The target is cytochrome c from an unclassified gammaproteobacterium.

Target sequence: MMTAFVTLLAAAEVLSPPARPAKLEICALCHGEDGRAKTPVAPNLAGQNAAYMERALHRFRTGQRDGDGMNALVRSLTPEEVSELVAWYAAQPCLGPQP

Starting nanobody, numbered sequentially along the chain: QVQLQESGGGLVQPGGSLRLSCSASGSISSAAAVGWYRQALGKQRELVANILRSGRISYIDSVKGRFTISRDNAKNMVYLQMNSLKPEDTAVYFCNALIFDPNAPRPFQDYWGQGTQVTVSS

Structure prediction before any mutation:
């Protein structure tokens, strides 16, 4: 809750933004670092539901869903890295201009 | 269009070491990632370690501190130094290159070697 973030800055952050994931760079080639897609065929991910993204990435990894290149990319991620990337994109603002 | 060939597998006792090598037929310096996967009998293939083009390295938790991945771009080689081997490390190990082409219908595709068997038994 960003309301508590001001109080946390005075003493400690109540809610810190997620740390930038180590492998964000390869996701960003198509989705952008902020989740605003750079290609017309990649969806925006800024603010996307974390549980939805976790399920989608799992289905890409196993081949249950064809991701037009996402399958190979997800296989290159550890489970921990998947969670970090999901948390990162879910935390990105989904509004137009930056907050 | 990248051909990969692994070598260096074999039979080793627990606590032993092996060094896997992967030679590539084409340049892998521009690959988005290169790495090693393994598949134990009856299990799905899993990532072990990789190196991104940026040089960033990842390992799965079960091998951290025991395995070291490295690459030699000039020789088109990828290596996996495996120390302190355990029976649960027994698997076929595959070299992999993840290729990014923004103009392809599938922007990420991977290429695999044929695999090399690593057996750790007492």
């Amino acid at each position: 809750m960003m309301t508590a973030f001001v109080t946390l800055l005075a003493a400690a952050e109540v809610l810190s933004p997620p740390a930038r994931p180590a492998k964000l760079e390869i996701c960003a080639l198509c989705h952008g670092e902020d989740g605003r897609a750079k290609t017309p065929v990649a969806p925006n991910l800024a603010g996307q539901n974390a549980a939805y993204m976790e399920r989608a990435l799992h289905r890409f990894r196993t081949g249950q869903r064809d991701g037009d290149g996402m399958n190979a990319l997800v296989r290159s991620l550890t489970p921990e890295e998947v969670s970090e990337l999901v948390a990162w994109y879910a935390a990105q603002p989904c509004l137009g201009p930056q907050p | 269009q990248v051909q990969l060939q692994e070598s260096g597998g074999g039979l080793v006792q627990p606590g032993g070491s092996l060094r896997l090598s992967c030679s590539a037929s084409g340049s892998i310096s521009s690959a988005a990632a290169v790495g090693w996967y393994r598949q134990a009998l009856g299990k799905q293939r899993e990532l072990v370690a990789n190196i991104l083009r940026s040089g960033r390295i990842s390992y799965i938790d079960s091998v951290k501190g025991r395995f070291t991945i490295s690459r030699d771009n000039a020789k088109n080689m990828v290596y996996l130094q495996m120390n302190s081997l355990k029976p649960e490390d027994t698997a076929v190990y595959f070299c992999n290159a993840l290729i990014f082409d923004p103009n392809a219908p599938r922007p990420f595709q991977d290429y695999w070697g044929q695999g090399t068997q690593v057996t750790v038994s007492s």

Every structure and every verdict on binding here comes from computation, not measurement.

## Design 1: positions 52, 106 and 110

Q: What happens with L to F at position 52, R to Q at 106 and D to G at 110? In CDR2, L52 rests against target K23, E25 and I26. In CDR3, R106 forms salt bridges with target D66 and D68, and D110 with target R75.

A: Predicted binding is much weaker than for the starting nanobody, which remains the template for further replacements. No reliable pose emerges. Losing the charge pairs could be costly, as could crowding at 52.

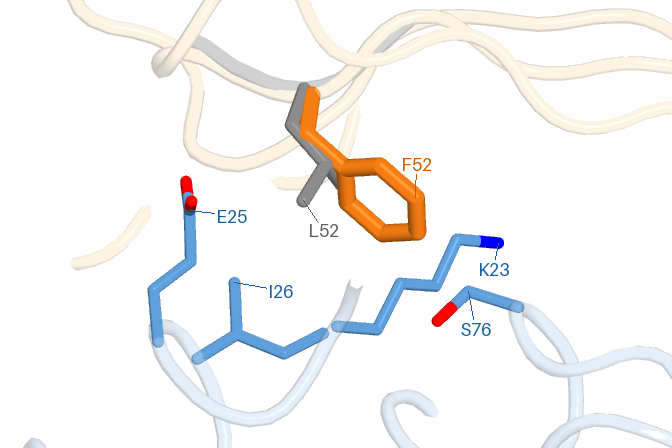
L to F at 52 (old side chain gray, new orange), overlaid on the template's pose near target K23, E25 and I26 (blue). Each close-up shows one of several predicted models, with close polar atoms joined by dashes; some don't hold up in repeat predictions, and the text doesn't count them.

## Design 2: positions 52, 56 and 98

Q: What about L to F at position 52, R to L at 56 and L to G at 98? Alongside L52, R56 hydrogen-bonds to the backbone of target A22, while CDR3's L98 touches target A72 and L73.

A: This is predicted to bind far worse, and its placement is uncertain. Glycine has no side chain to cover that nonpolar patch, one plausible cause.

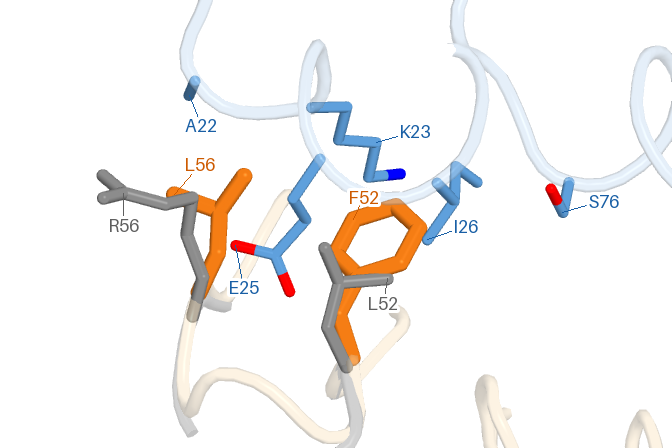
L to F at 52 and R to L at 56, overlaid on the template's pose near target A22, K23 and I26.

## Design 3: positions 32, 33 and 34

Q: How does CDR1 take A to V at position 32, A to L at 33 and V to T at 34? None of the old residues steadily touches the target.

A: The trio is predicted to strengthen binding and becomes the template. L33 meets target K23 and I26, V32 grazes target I26 and L29, and T34 makes no steady contact. The binder's F108 also reaches target I26. Added nonpolar contact on this helix may outweigh the lost hydrogen bonds from binder Y37 and R56.

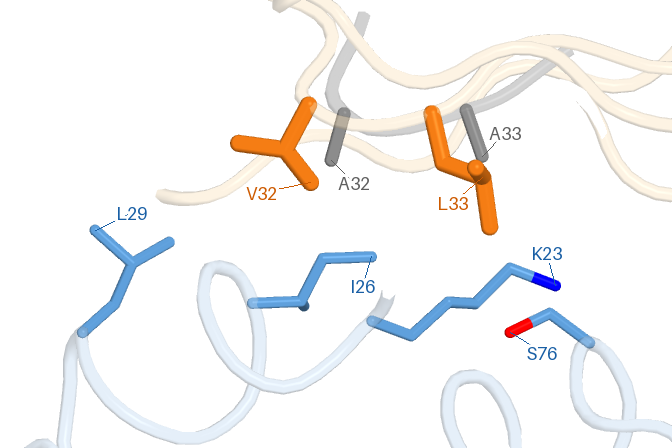
A to L at 33 and A to V at 32, with target K23, I26 and L29.

## Design 4: positions 98, 103 and 107

Q: What follows from L to F at position 98, N to G at 103 and P to S at 107? L98 sits on target A72 and L73, P107 brushes target C30 and D68, and N103 has no regular partner.

A: The design is predicted to bind worse. F98 extends to target S76, but binder L33 loses target K23 and binder R106 loses target D66. Adding glycine and removing proline may loosen CDR3.

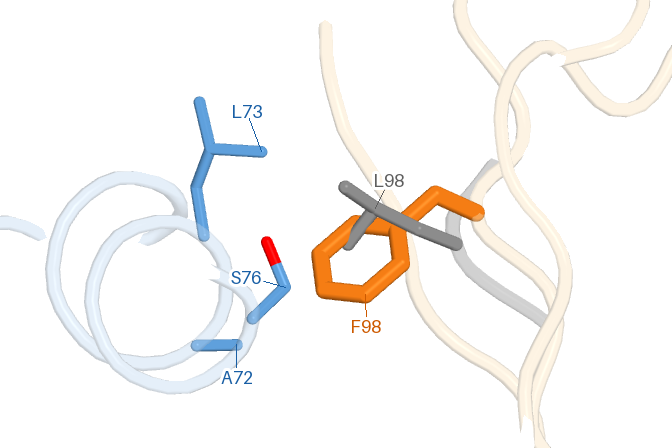
L to F at 98, with target A72, L73 and S76.

## Design 5: positions 58, 98 and 110

Q: And S to Y at position 58, L to F at 98 and D to S at 110? CDR2's S58 hydrogen-bonds to target K23 and E81, L98 touches target A72 and L73, and D110 pairs with target R75.

A: Together they are predicted to be very harmful, leaving no dependable pose. Tyrosine may be too long to stand in for serine, and the charge pair at 110 is no longer possible.

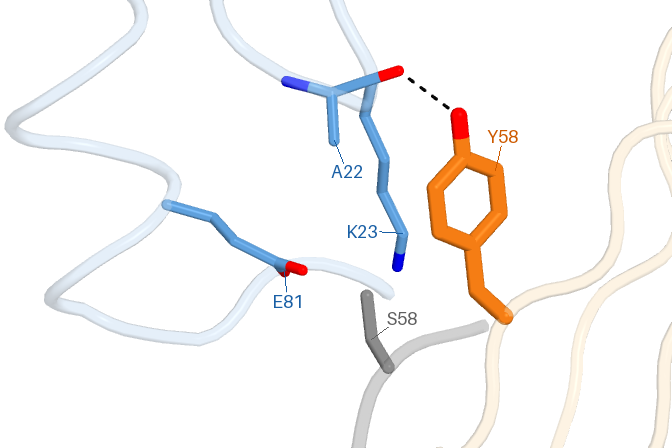
S to Y at 58, with target A22, K23 and E81.

## Design 6: positions 58, 98 and 100

Q: What do S to T at position 58, L to R at 98 and F to W at 100 do? S58 bridges target K23 and E81, L98 covers target A72 and L73, and F100 lies against target L29 and C30.

A: They are predicted to weaken binding sharply, and the pose is unresolved. Arginine puts a charge on a nonpolar patch, though either bulkier companion could also interfere.

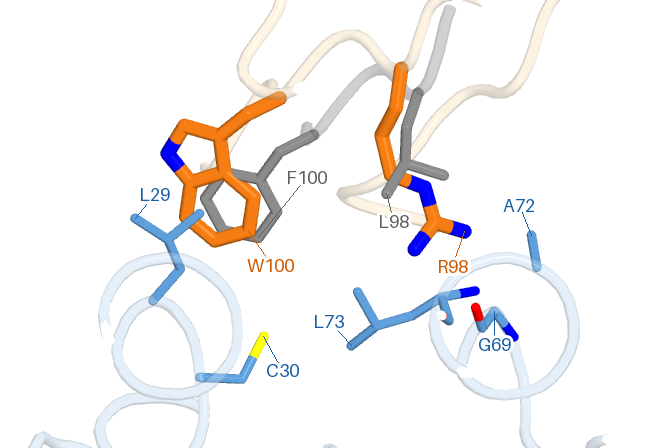
F to W at 100 and L to R at 98, overlaid on the template's pose near target L29, C30, A72 and L73.

## Design 7: positions 33, 54 and 108

Q: How do L to H at position 33, S to R at 54 and F to I at 108 fare? L33 touches target K23 and I26, S54 hydrogen-bonds to target E25, and F108 spans target I26, L29, G69 and L73.

A: Predicted binding is far weaker. H33 shifts to target S76, and I108 keeps only target G69 and L73, so both leave target I26. R54 still contacts target E25 but approaches target R20. Lost packing and charge repulsion may both contribute.

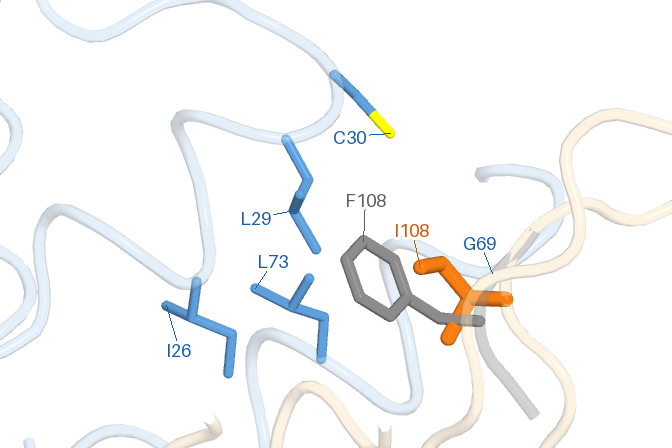
F to I at 108, with target I26, L29, G69 and L73.

## Design 8: positions 54, 106 and 110

Q: What comes of S to E at position 54, R to T at 106 and D to I at 110? The old residues pair with target E25, target D66 and D68, and target R75, respectively.

A: The result is predicted to bind much worse, with no trustworthy pose. It gives up complementary charges and probably sets an acid beside target E25.

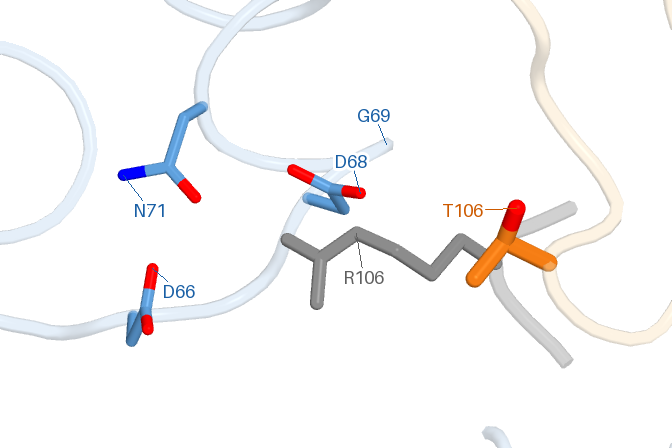
R to T at 106, with target D66 and D68.

## Design 9: positions 31, 56 and 98

Q: What about A to I at position 31, R to G at 56 and L to F at 98? A31 has no steady partner, R56 leans on target A22, and L98 touches target A72 and L73.

A: This combination is predicted to bind better and becomes the template. F98 adds target S76, which framework residue L47 now touches too. Neither I31 nor G56 makes steady contact. The ring may cover the helix more fully, but design 4 also had it, so its companions evidently matter.

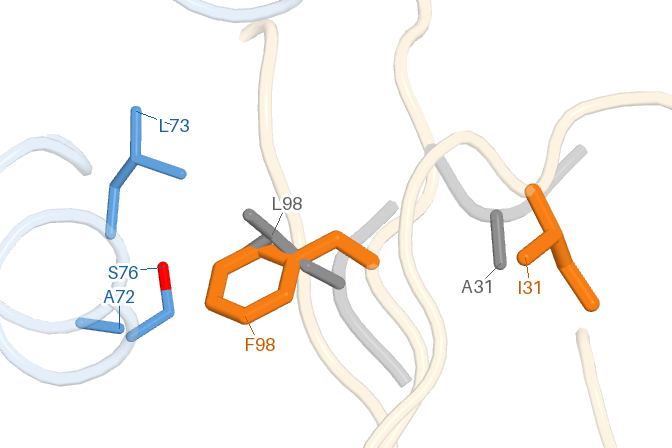
L to F at 98 and A to I at 31, with target A72, L73 and S76.

## Design 10: positions 32, 98 and 108

Q: What happens with V to L at position 32, F to I at 98 and F to M at 108? V32 touches target I26, F98 covers target A72, L73 and S76, and F108 meets target I26, L29 and C30.

A: The set is predicted to be harmless, with no clear gain, so the template stays. I98 keeps only target L73, and M108 makes light contact. L32 adds target L29 and binder D110 regains its salt bridge to target R75, which may compensate.

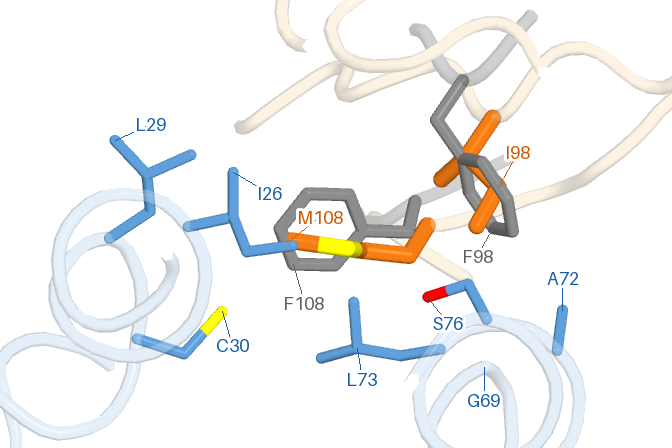
F to M at 108 and F to I at 98, with target I26, L29, A72 and L73.

## Design 11: positions 33, 52 and 98

Q: And L to F at position 33, L to G at 52 and F to L at 98? L33 touches target K23, L52 spans target A22, K23, E25 and I26, and F98 covers target A72, L73 and S76.

A: Predicted binding drops steeply. F33 adds target I26 and S76, and some salt bridges return, but G52 loses all steady contact. The gap at 52 is a likely cause, since leucine at 98 served earlier templates.

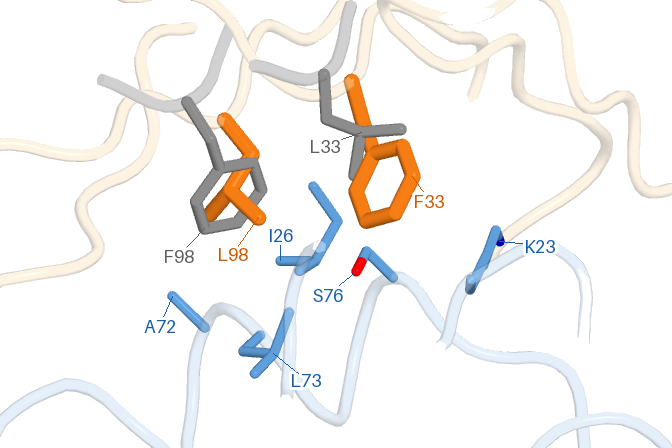
L to F at 33 and F to L at 98, with target K23, I26, L73 and S76.

## Design 12: positions 50, 59 and 98

Q: How do N to D at position 50, Y to K at 59 and F to Y at 98 fare? N50 hydrogen-bonds to target K23 and the backbone of target S76, Y59 skims target T78, and F98 covers target A72, L73 and S76.

A: They are predicted to weaken binding greatly. D50 gains a salt bridge to target K23 but loses the backbone bond, binder S58 lets go of that lysine, and K59 has no partner. Y98 adds a bond to target A72's backbone. The new bonds may not repay disturbing the old network.

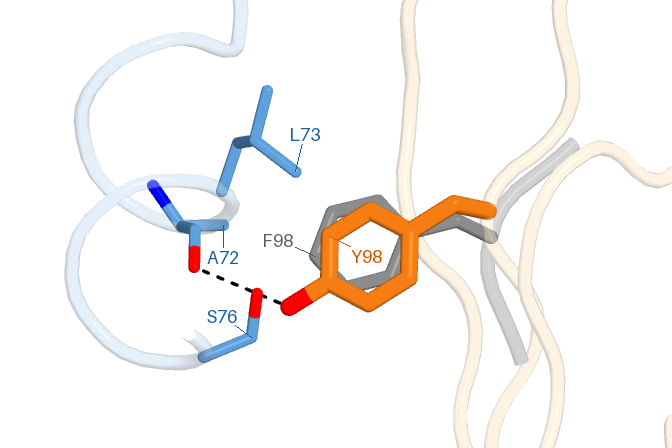
F to Y at 98, with target A72, L73 and S76.

## Design 13: positions 33, 52 and 99

Q: What follows from L to F at position 33, L to A at 52 and I to V at 99? L33 touches target K23, L52 spans target A22, K23, E25 and I26, and I99 has no steady contact.

A: This design is predicted to bind far worse and finds no convincing pose. Like design 11, it shrinks 52 and enlarges 33, and either could be responsible.

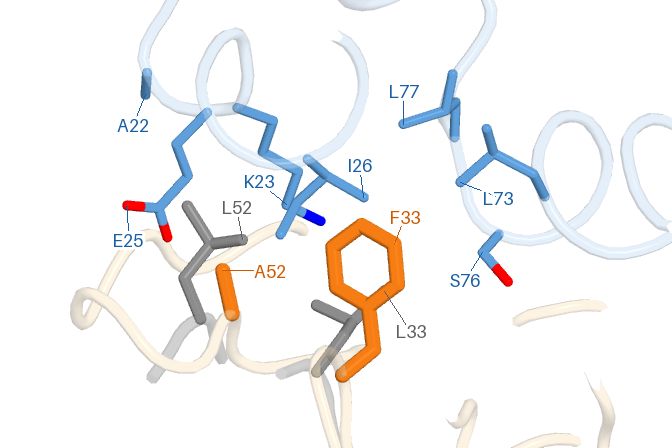
L to F at 33 and L to A at 52, with target A22, K23, E25 and I26.

## Design 14: positions 54, 100 and 110

Q: What do S to D at position 54, F to L at 100 and D to I at 110 do? S54 bonds to target E25, F100 touches target L29, and D110 now only grazes target A72.

A: Predicted binding is much weaker. L100 keeps target L29 and I110 rests on target A72, but D54 sits close to target E25. Repulsion between these acids may explain why binder L52 also loses target A22 and E25.

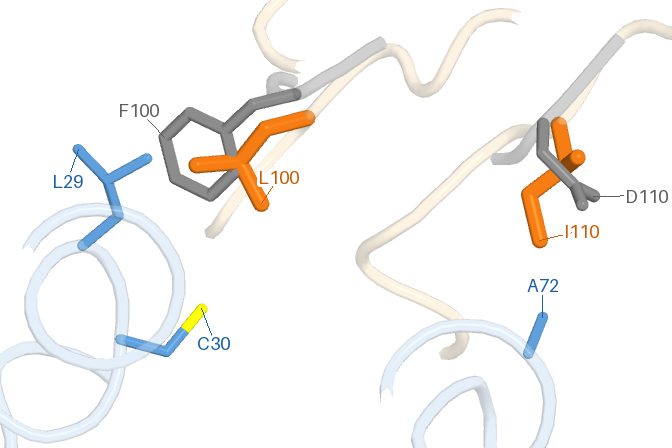
F to L at 100 and D to I at 110, with target L29, C30 and A72.

## Design 15: positions 54, 98 and 110

Q: What about S to N at position 54, F to R at 98 and D to T at 110? S54 bonds to target E25, F98 covers target A72, L73 and S76, and D110 brushes target A72.

A: The trio is predicted to be very harmful, and the pose is uncertain. As in design 6, arginine may be ill suited to the mostly nonpolar surface under 98.

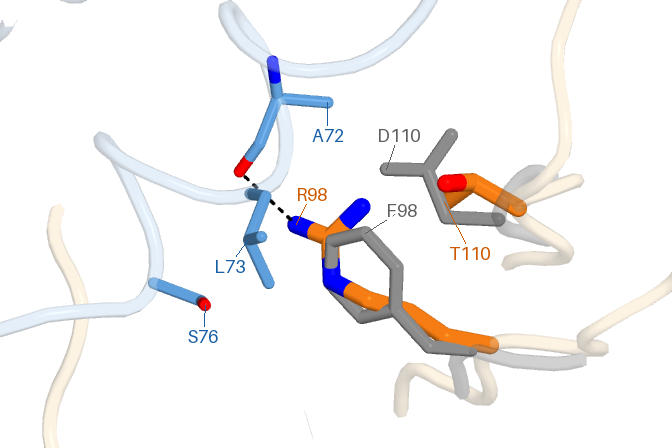
F to R at 98 and D to T at 110, with target A72, L73 and S76.

## Design 16: positions 58, 106 and 110

Q: And S to P at position 58, R to D at 106 and D to Y at 110? S58 bonds to target K23 and E81, R106 lightly touches target D68 and G69, and D110 skims target A72.

A: It is predicted to bind much worse, without a credible pose. Proline lacks serine's hydroxyl, and D106 could be repelled by target D68.

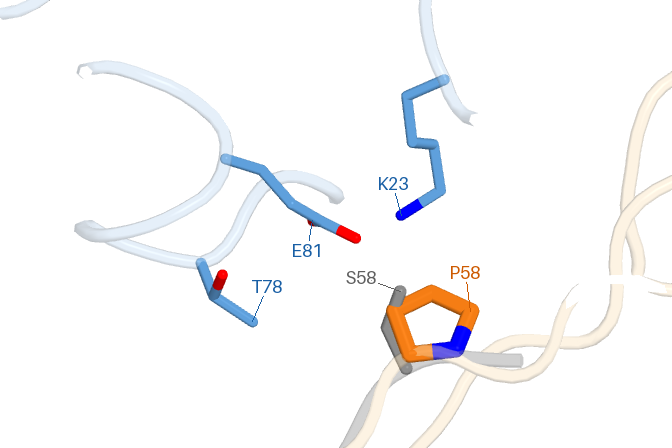
S to P at 58, overlaid on the template's pose near target K23, T78 and E81.

## Design 17: positions 58, 98 and 100

Q: What comes of S to R at position 58, F to Y at 98 and F to V at 100? S58 bonds to target K23 and E81, F98 covers target A72, L73 and S76, and F100 touches target L29.

A: These are predicted to weaken binding severely, even though R58 forms salt bridges with target E80, E81 and E84. V100 keeps target L29, but Y98 leaves target L73 and binder F108 leaves target L29. Exposed salt bridges may be poor compensation for nonpolar packing.

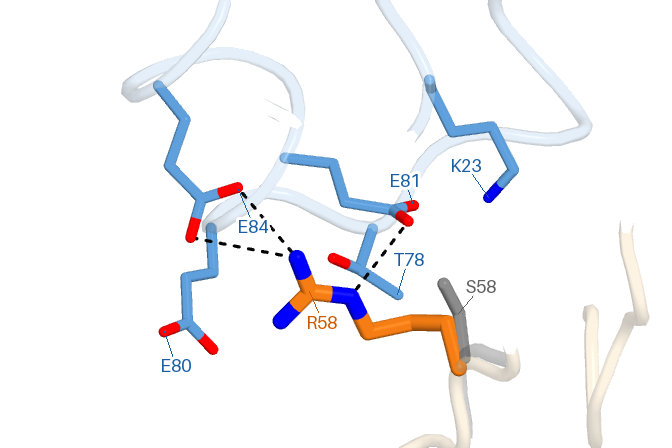
S to R at 58, with target K23, E80, E81 and E84.

## Design 18: positions 29, 33 and 100

Q: How do S to R at position 29, L to F at 33 and F to L at 100 fare? The binder's S29 has no steady partner, L33 touches target K23, and F100 touches target L29.

A: Predicted binding is far weaker. R29 stays clear of the target and L100 keeps its contact, while F33 trades target K23 for I26, L73 and S76. The ring may displace its neighbors, as binder L52 loses target A22 and binder F108 loses target L29.

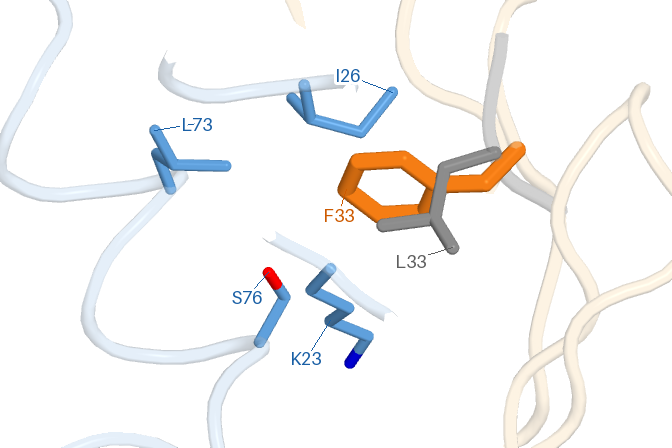
L to F at 33, with target K23, I26, L73 and S76.

## What the predictions favor

The best is design 9, which also carries design 3's replacements. It is predicted to bind far better than the starting nanobody, with moderate confidence in the modelled interface.

Final sequence: QVQLQESGGGLVQPGGSLRLSCSASGSISSIVLTGWYRQALGKQRELVANILRSGGISYIDSVKGRFTISRDNAKNMVYLQMNSLKPEDTAVYFCNAFIFDPNAPRPFQDYWGQGTQVTVSS

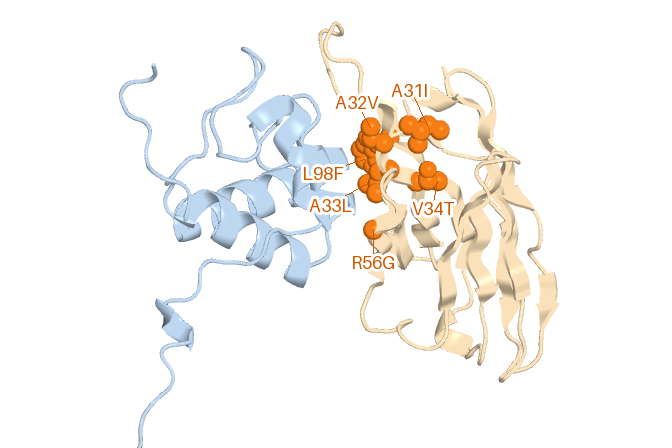
The final complex, with the target pale blue, the binder pale orange and side chains that differ from the start as orange spheres.

Replacements always came in groups, so preferences at single positions are inferences. The predictions favor nonpolar cover for the target's helices: binder V32, L33 and L52 along target A22 to I26, binder F100 and F108 around target L29, and binder F98 over target A72, L73 and S76. Positions 32, 98 and 108 show some tolerance for other hydrophobic residues. They also favor small, neutral hydrogen-bonding side chains at binder 50, 54 and 58, facing target K23, E25, E81 and the S76 backbone.

Predicted binding is much weaker in every design that resizes binder 52, puts a ring at 33, alters 100, or places glycine, arginine or tyrosine at 98. The same holds for replacing binder N50, S54, S58, R106 or D110. Above all, the predictions argue against acids beside target E25 or D68, and against trading snug packing for extra salt bridges.